Client: What is the target, and where is its site?

Consultant: It is an ABC transporter from Streptomycetaceae, possibly just one domain of it. The site spans several helices, strands and loops.

Client: The target sequence is: MGDIVRLTAVHKTYGRGNNRVRALDGVDIDFEAGTFTAIMGPSGSGKSTLLQCAAGLDRVDAGQVLLDGAPLHELSERSLTELRREHMGFIFQSFNLIPALTARQNVELPLRLAERPIDSVAIDRGLAEVGLAERGEHRPAELSGGQQQRVAIARALVTRPKVIFADEPTGALDSRTAREVLALLRGVVEEHGQTVIMVTHDPVAASYSQRVVFLADGKVTGELFEPTAETVALRMTALEPGGSGANPC

The starting design, an 88-residue minibinder, is: MNWSKIFRKLMEGDDEEIIKALEELLEEIEELADDGFGKESAEELQEAIEFLQNMAYHHKDPEVKKMLQKIIKILHKIIVKFLKKKER

The predicted pose of the binder on its target:
């Protein structure tokens, strides 16, 4: 397996004049195909910016972002839109479901907008795989937050993307429901070979990944393999201001 | 409609510039709602909704968040209208 997403010396700045913020400050990171990686850091560390730049949703100021070897900065906006639609899935904290559509219709949406054929058997199977076999005709108002996020996951998978980007995918959910959704994401990676890149501030959420990359002040500060909530929390404590050398080991 | 230019303004502007850009966007969206959409416009609209929802999630200014949600509601209605047109 090779890298599906690669960032090399990536910089991103927001604001003007004296109000500039360097959201990413020389970021180098690779994401291997078929893996589940979490990006962690304190508030303001640049983790959402990193995900947006990696997905081509926000243009970098310097450096390179490659998706499956294709440099994103060289693509026109039209080509970027096509690449994201064909090769990327997105999961957000706010679920992003259209309230007037049923769960099935929300899952089908990427295919309908692309005018691609709809295989209703595959859609039903996708709903079943996220535990919603009997909920296809329900609208978002009739679903719990966890069920709505499961619809969003099924929608992200419908195009068979090369990579799924998840931005705080369980941030609006209670702890038990969050664990169920995270276990679903892990299962998609382990059982179907999907690639997931998740941004989170929650050590428990990060512990569902195979690898955690830590970000502070727009810089990669380290990584951790086979994370636990405890090992992630210890590393997060060391990243806070005044926490240098505070590793409780 | 030039969504890339709009998104750059939203990402690079201060709160005042963002509000102005959102007001301009709202006017353009209302004009598009009266006209028909082609396939390319519908695909760009879905991407726009995803971008705006992500921005609303991360943005701290409640006035900007409120304007973003208003725009997202209108865009949702446009998508539904497009889907119904394709069913006929």
């Amino acid at each position: 397996m090779g890298d599906i997403v690669r960032l090399t010396a990536v910089h991103k700045t927001y604001g003007r004049g004296n109000n500039r913020v360097r959201a990413l400050d020389g970021v180098d990171i690779d994401f291997e195909a078929g893996t589940f990686t979490a990006i962690m850091g304190p508030s303001g560390s640049g983790k959402s910016t990193l995900l947006q730049c990696a997905a081509g949703l926000d243009r970098v100021d310097a450096g390179q972002v490659l998706l499956d070897g294709a440099p994103l900065h060289e693509l026109s906006e039209r080509s970027l839109t096509e690449l994201r639609r064909e090769h990327m899935g997105f999961i957000f904290q706010s679920f992003n479901l259209i309230p007037a559509l049923t769960a099935r219709q929300n899952v089908e949406l990427p295919l309908r907008l692309a005018e691609r054929p709809i295989d209703s058997v595959a859609i039903d199977r996708g709903l079943a795989e996220v535990g919603l076999a009997e909920r296809g005709e329900h609208r978002p108002a009739e679903l719990s937050g966890g069920q709505q996020q499961r619809v969003a996951i099924a929608r992200a998978l419908v195009t068979r993307p090369k990579v799924i980007f998840a931005d705080e995918p369980t941030g609006a959910l209670d702890s038990r429901t969050a664990r169920e959704v995270l276990a679903l994401l892990r299962g998609v990676v382990e059982e179907h070979g999907q690639t997931v890149i998740m941004v989170t501030h929650d050590p428990v959420a990060a512990s569902y990944s195979q690898r955690v990359v830590f970000l502070a002040d727009g810089k990669v500060t380290g990584e951790l393999f086979e994370p636990t909530a405890e090992t992630v929390a210890l590393r997060m404590t060391a990243l806070e201001p005044g926490g240098s050398g505070a590793n409780p080991c | 409609m030039n969504w890339s230019k709009i998104f750059r303004k939203l990402m690079e502007g201060d709160d005042e510039e963002i509000i102005k850009a959102l007001e301009e966007l709202l006017e353009e969206i209302e004009e598009l709602a009266d006209d028909g959409f082609g396939k390319e416009s519908a695909e760009e609209l879905q991407e726009a909704i995803e971008f705006l929802q992500n921005m609303a999630y991360h943005h701290k200014d409640p006035e900007v968040k409120k304007m973003l949600q208003k725009i997202i509601k209108i865009l949702h209605k446009i998508i539904v209208k497009f889907l119904k047109k394709k069913e006929r």

What do your answers rest on?

Consultant: Every structure and binding effect here is computed, not measured. Each step is compared with the parent sequence, meaning the best design so far.

Client: Does E12T, in the binder's helix 1, weaken or strengthen association with the target?

Consultant: It is predicted to do neither. Neither version settles into a reliable position on the target, so there are no contacts to compare. The parent sequence stays.

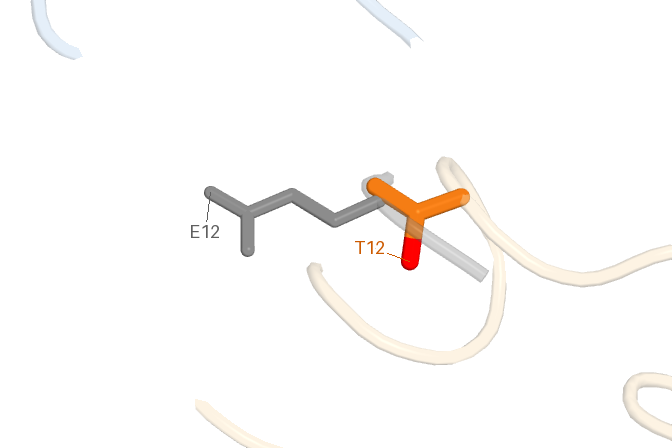
E12T, with no target residue near enough to draw; close-ups show old side chains in gray, new ones in orange and target residues in blue. These views use one predicted model apiece and draw its polar contacts as dashes; only those that persist from model to model count as bonds in the text.

Client: Does I79A, in helix 4, impair binding?

Consultant: Yes, predicted binding is impaired, and it is dropped. Alanine removes hydrophobic bulk, but with placement uncertain in both versions, no lost contact can be blamed.

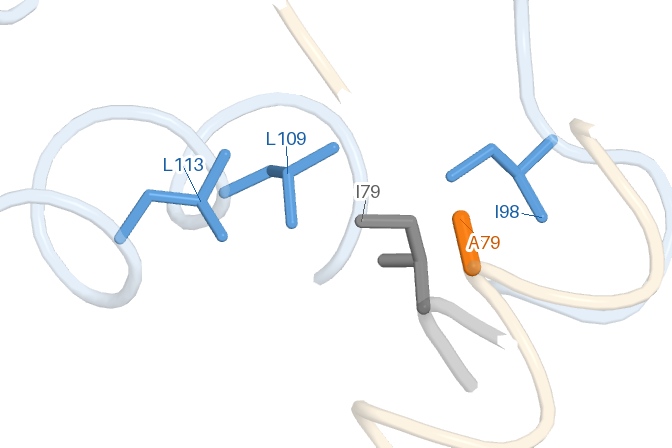
I79A with target Ile98, Leu109 and Leu113.

Client: True or false: E17D/E40M/E43D would boost affinity.

Consultant: False; predicted affinity goes down, so none is kept. Acids shorten in helices 2 and 3, and a loop acid becomes hydrophobic. Without a dependable complex, the cause is unclear.

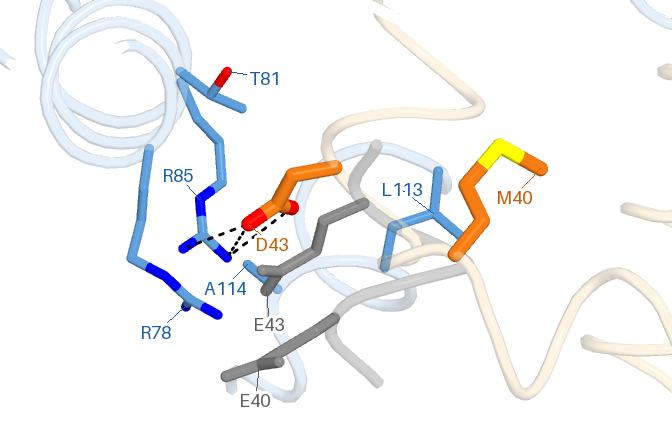
E43D and E40M with target Arg78, Thr81, Arg85, Leu113 and Ala114.

Client: Does Y57K, in helix 3, weaken or strengthen association?

Consultant: It weakens the modelled association, so Tyr57 stays. An aromatic ring gives way to a flexible, positive chain, but the binder's placement remains too uncertain to explain the loss.

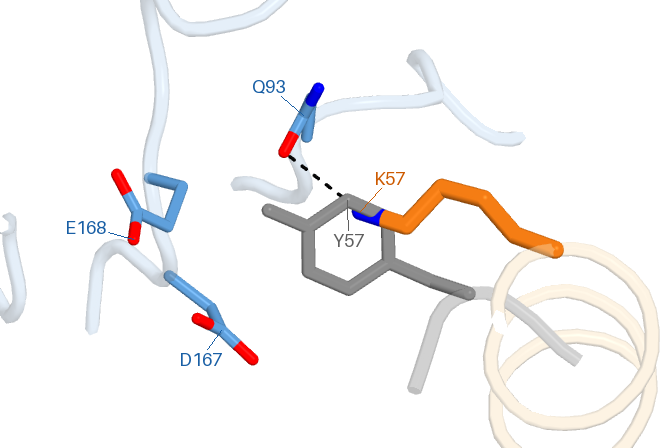
Y57K with target Gln93, Asp167 and Glu168.

Client: Does E50M, also in helix 3, impair binding?

Consultant: No, it improves predicted binding and enters the parent sequence. The binder now takes a defined position, with Met50 against target Phe90 and Phe92. Those rings probably suit a flexible hydrophobic chain better than a glutamate, whose charge is costly to bury.

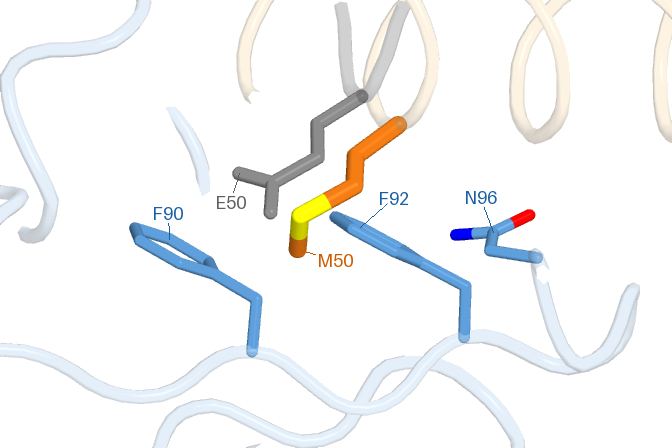
E50M with target Phe90, Phe92 and Asn96.

Client: True or false: A42F/M50Q/Y57S would boost affinity.

Consultant: False; predicted affinity falls sharply, and the set is discarded. In the parent sequence, Ala42 grazes target Leu113, Met50 meets the phenylalanines, and Tyr57 rests against and hydrogen-bonds to target Gln93. The variant loses its defined placement altogether. Making position 50 polar again is a plausible cause, but any of these helix 3 substitutions could contribute.

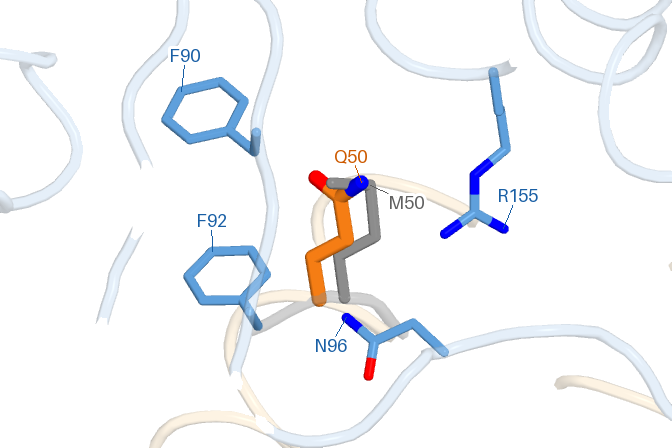
M50Q with target Phe90, Phe92, Asn96 and Arg155.

Client: Does F51Y weaken or strengthen association?

Consultant: It is predicted to strengthen it, and is carried forward. Phe51, in helix 3, has no consistent target contact, whereas Tyr51 lies against target Leu57 and hydrogen-bonds to its backbone. The added hydroxyl may help seat the ring beside that loop.

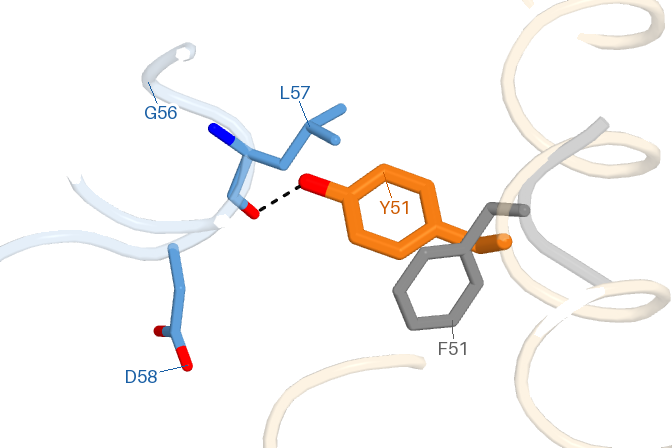
F51Y with target Gly56, Leu57 and Asp58.

Client: Does E12N/A42G/Q46F impair binding?

Consultant: No, modelled binding improves, and all three are kept. In helix 3, Phe46 retains the glutamine's packing with target Leu109 and Leu113 and adds Arg155. A ring suits leucines and can lie along an arginine, though its contribution is not isolated. Position 12 extends its light contact from target Gly15 to Thr13 through Arg16, and position 42 still only grazes Leu113. Binder Lys39 leaves target Ala114 and Glu115, and binder Glu47 leaves Thr81.

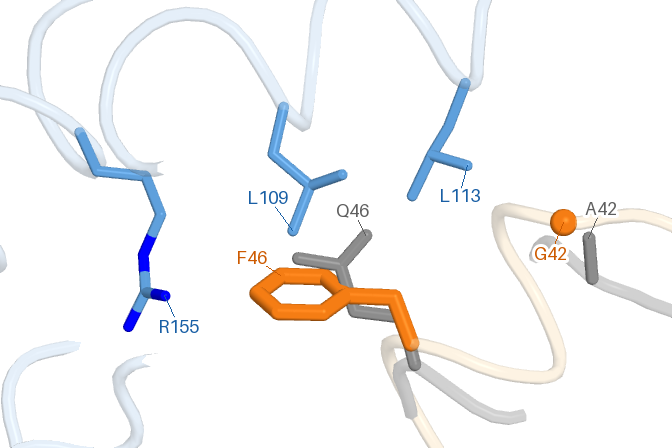
Q46F and A42G with target Leu109, Leu113 and Arg155.

Client: True or false: K39R would boost affinity.

Consultant: False; predicted affinity stays level, and Lys39 remains. This loop position keeps its positive charge and has no lasting target contact either way.

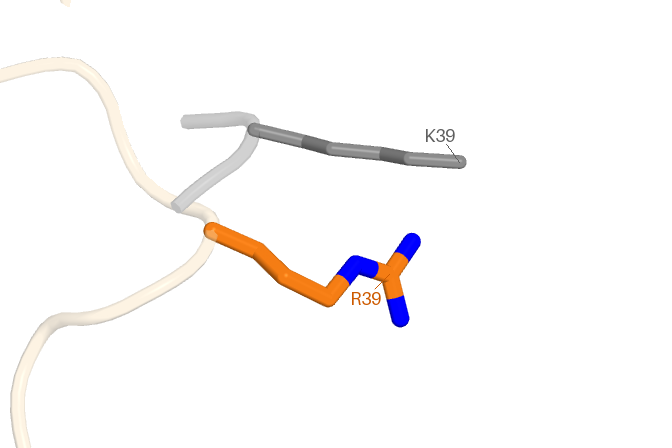
K39R, with no target residue near enough to draw.

Client: Does E17K/F46W weaken or strengthen association?

Consultant: Neither, by prediction, so the parent sequence stands. Lys17 loses the glutamate's salt bridge to target Arg16, while Trp46 keeps the phenylalanine's partners and also reaches target Asn96. Binder Glu47 and Tyr51 gain packing with target Thr81 and Leu57, respectively, and binder Met11 leaves Asp58. Gains and losses may cancel.

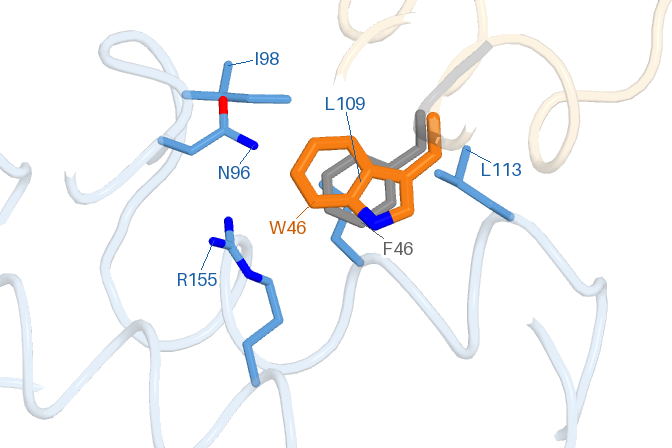
F46W with target Asn96, Ile98, Leu109, Leu113 and Arg155.

Client: Does E17R/N54M impair binding?

Consultant: No; predicted binding is left intact but no better, so neither is kept. Arg17 replaces the salt bridge with a like charge near target Arg16. In helix 3, Met54 extends the asparagine's packing on target Phe92 to Gln52 and Leu57. Binder Met50 and Tyr51 also gain contact with Leu57, and binder Glu47 shifts from target Arg84 to Thr81. The extra packing may offset the repulsion.

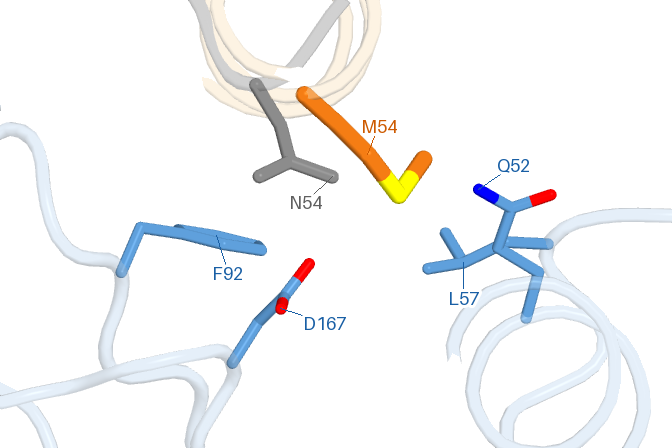
N54M with target Gln52, Leu57, Phe92 and Asp167.

Client: True or false: I49M/I72V would boost affinity.

Consultant: True, predicted affinity goes up, and both join the parent sequence. Ile49, in helix 3, has no stable target contact, but the longer, unbranched Met49 reaches target Ile98. That hydrophobic pairing is a plausible cause, although I72V in helix 4, which engages the target in neither form, could act indirectly. Binder Glu47 and Met50 lose packing with target Arg84 and Phe90, respectively.

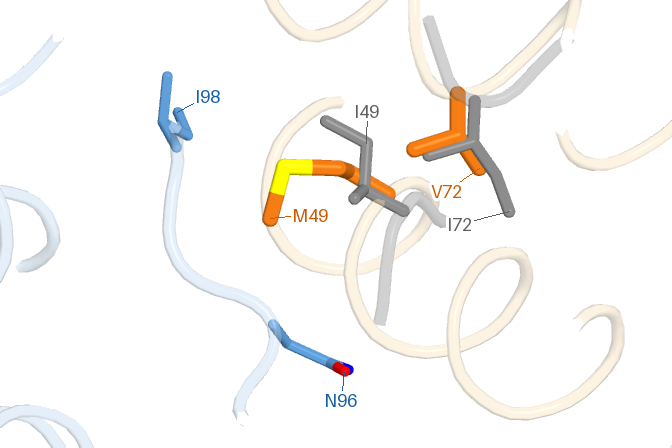
I49M and I72V with target Asn96 and Ile98.

Client: Does S4G, in helix 1, weaken or strengthen association?

Consultant: It does neither in the prediction, and Ser4 stays. Serine rests against target Glu77, which glycine only brushes, so that packing seems to matter little.

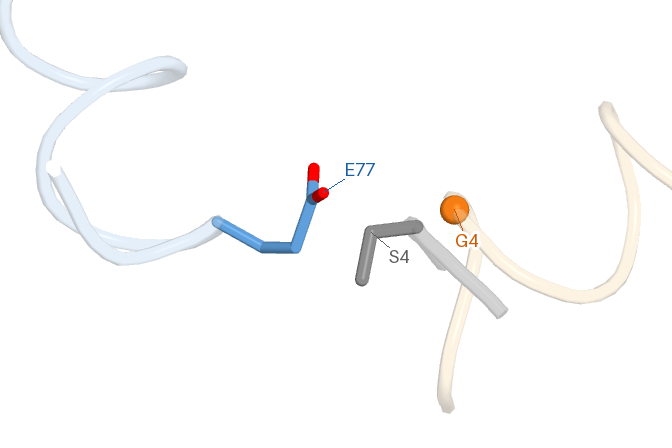
S4G with target Glu77.

Client: Does H76K, in helix 4, impair binding?

Consultant: No, it improves predicted binding and is kept. His76 lies against target Ile98 and Pro99. Lys76 packs with Asn96 and Ile98 and hydrogen-bonds to Asn96 and the Leu97 backbone. A long chain ending in a hydrogen-bond donor seems well matched to this loop. The binder's Met49 backbone also bonds to Asn96, its Ser4 bonds to target Glu77, and its Met11 meets Leu57, while Tyr57 loses its bond to Gln93.

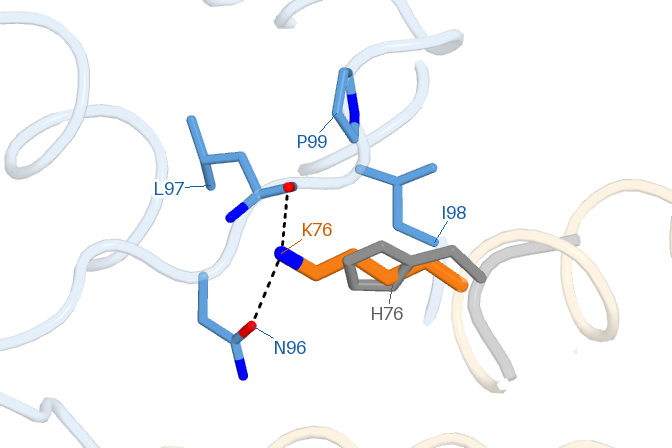
H76K with target Asn96, Leu97, Ile98 and Pro99.

Client: True or false: A21I/E28F/E44D would boost affinity.

Consultant: True, computed affinity rises, and all three are carried forward. In helix 3, Asp44 forms a salt bridge with target Arg85, where Glu44 has no persistent contact. Binder Glu47 gains packing with Arg85 but loses its bridge to Arg84, and Ser4 loses packing with target Glu77. The shorter acid may align better with Arg85. Positions 21 and 28 make no regular target contact before or after, but could contribute through helix 2.

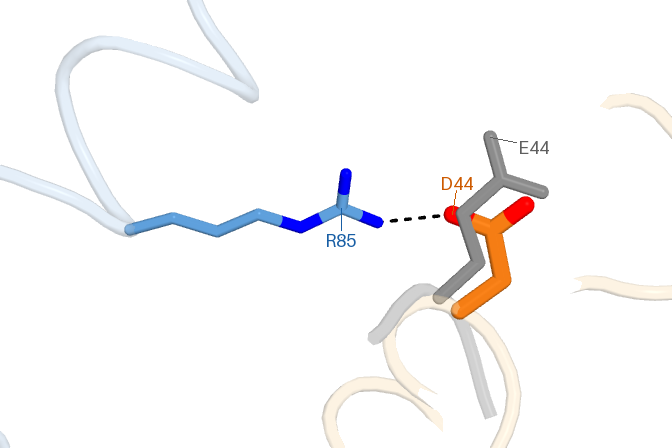
E44D with target Arg85.

Client: Does R8L/L83M weaken or strengthen association?

Consultant: Neither is predicted, so the parent sequence holds. Arg8, in helix 1, bridges to target Glu77 but sits near the positive Arg59 and Arg84. Leu8 sheds both attraction and repulsion, perhaps an even trade, and packs with Asp58 and Arg59. In helix 4, Met83 keeps target Leu109 and exchanges Leu101 for Arg112. Binder Asn12 gains a hydrogen bond to target Lys12, and binder Met11 leaves Gln52.

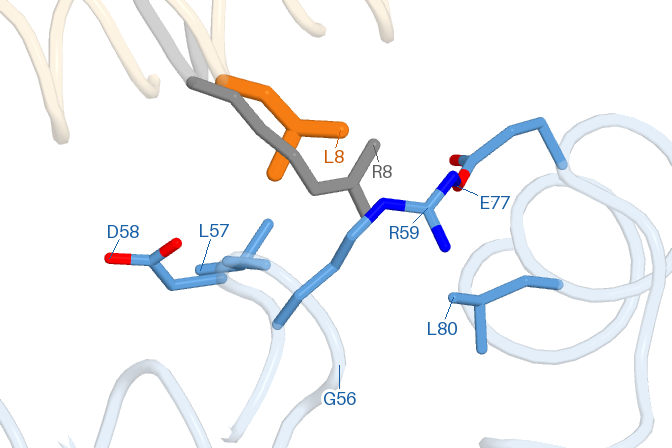
R8L with target Gly56, Leu57, Asp58, Arg59, Glu77 and Leu80.

Client: Does R8K/F46Y impair binding?

Consultant: No; modelled binding is essentially unchanged, and neither is adopted. Lys8 keeps the bridge to target Glu77 and stays near Arg59 without packing against it. Tyr46 keeps the ring's contacts with target Leu109, Pro110, Leu113 and Arg155, and adds a hydrogen bond to Arg155. Binder Met11 loses target Gln52 and Leu57, which may offset any gain.

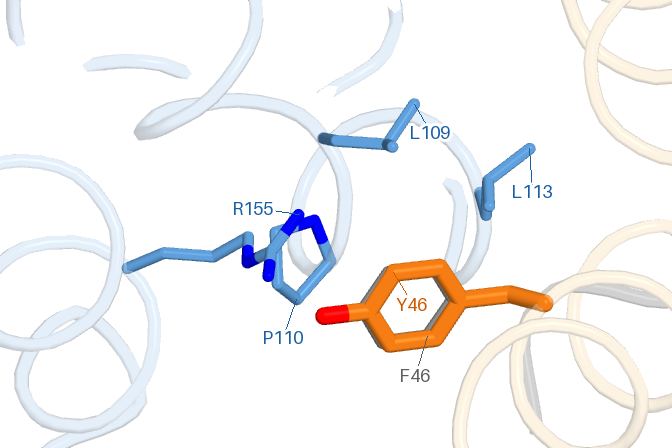
F46Y with target Leu109, Pro110, Leu113 and Arg155.

Client: True or false: E43L, in helix 3, would boost affinity.

Consultant: False; predicted affinity stays level, and Glu43 remains. Both side chains lie against target Arg85, Leu113 and Ala114, but leucine cannot form the salt bridge to Arg85. That bridge may be dispensable with binder Asp44 and Glu47 nearby, or hydrophobic packing may compensate.

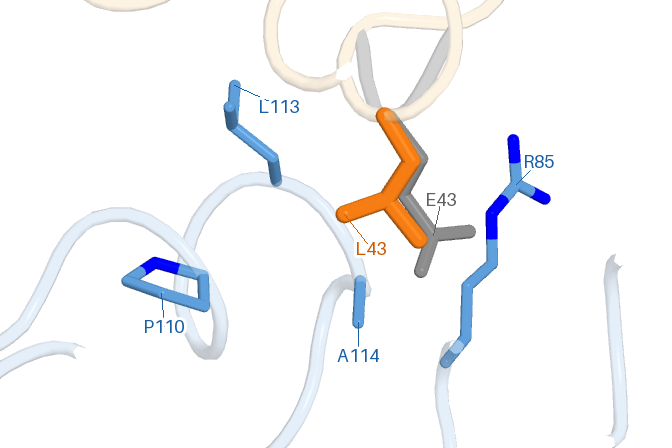
E43L with target Arg85, Pro110, Leu113 and Ala114.

Client: Which design is best overall?

Consultant: The one carrying E12N/A21I/E28F/A42G/E44D/Q46F/I49M/E50M/F51Y/I72V/H76K. It is predicted to bind far better than the start, with a confidently modelled interface.

Its sequence is: MNWSKIFRKLMNGDDEEIIKILEELLEFIEELADDGFGKESGEDLFEAMMYLQNMAYHHKDPEVKKMLQKIVKILKKIIVKFLKKKER

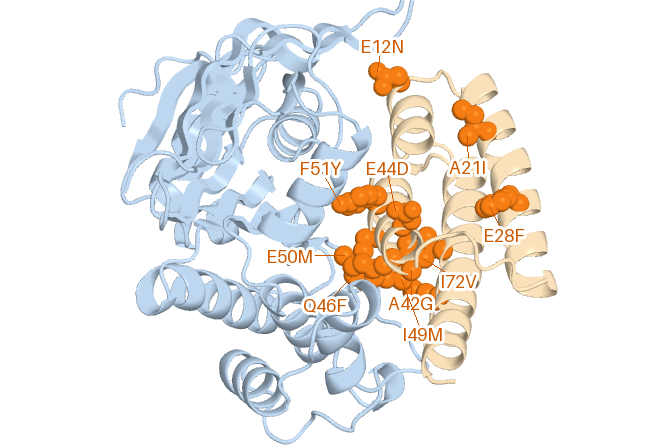
The final complex, with the target pale blue, the binder pale orange and side chains that differ from the start as orange spheres.

Client: What does this target want from a binder?

Consultant: The predictions favor a largely hydrophobic face on helix 3. Single substitutions support methionine at 50, which ends up against target Phe92, Asn96 and Arg155, and tyrosine at 51, against Leu57, Phe90 and Phe92. They also support lysine at 76 in helix 4, hydrogen-bonding to the target's Asn96 loop.

Grouped substitutions point less firmly to an aromatic ring at 46 for the target's Leu109 and Leu113 patch, methionine at 49 for Ile98, and aspartate at 44 for Arg85. Around these, binder Asn54 and His58 hydrogen-bond to target Asp167, Leu83 meets Leu101 and Leu109, and Lys86 pairs with Glu115. Binder positions 4, 39 and 43 tolerate the alternatives tried.

The predictions argue against glutamate at 50, and possibly other polar residues there. They also disfavor alanine at 79 and lysine at 57. Both are judged before the binder has a defined placement, but in the final model Ile79 packs with target Ile98, and Tyr57 with Gln93 and Glu168, so those larger side chains look worth keeping.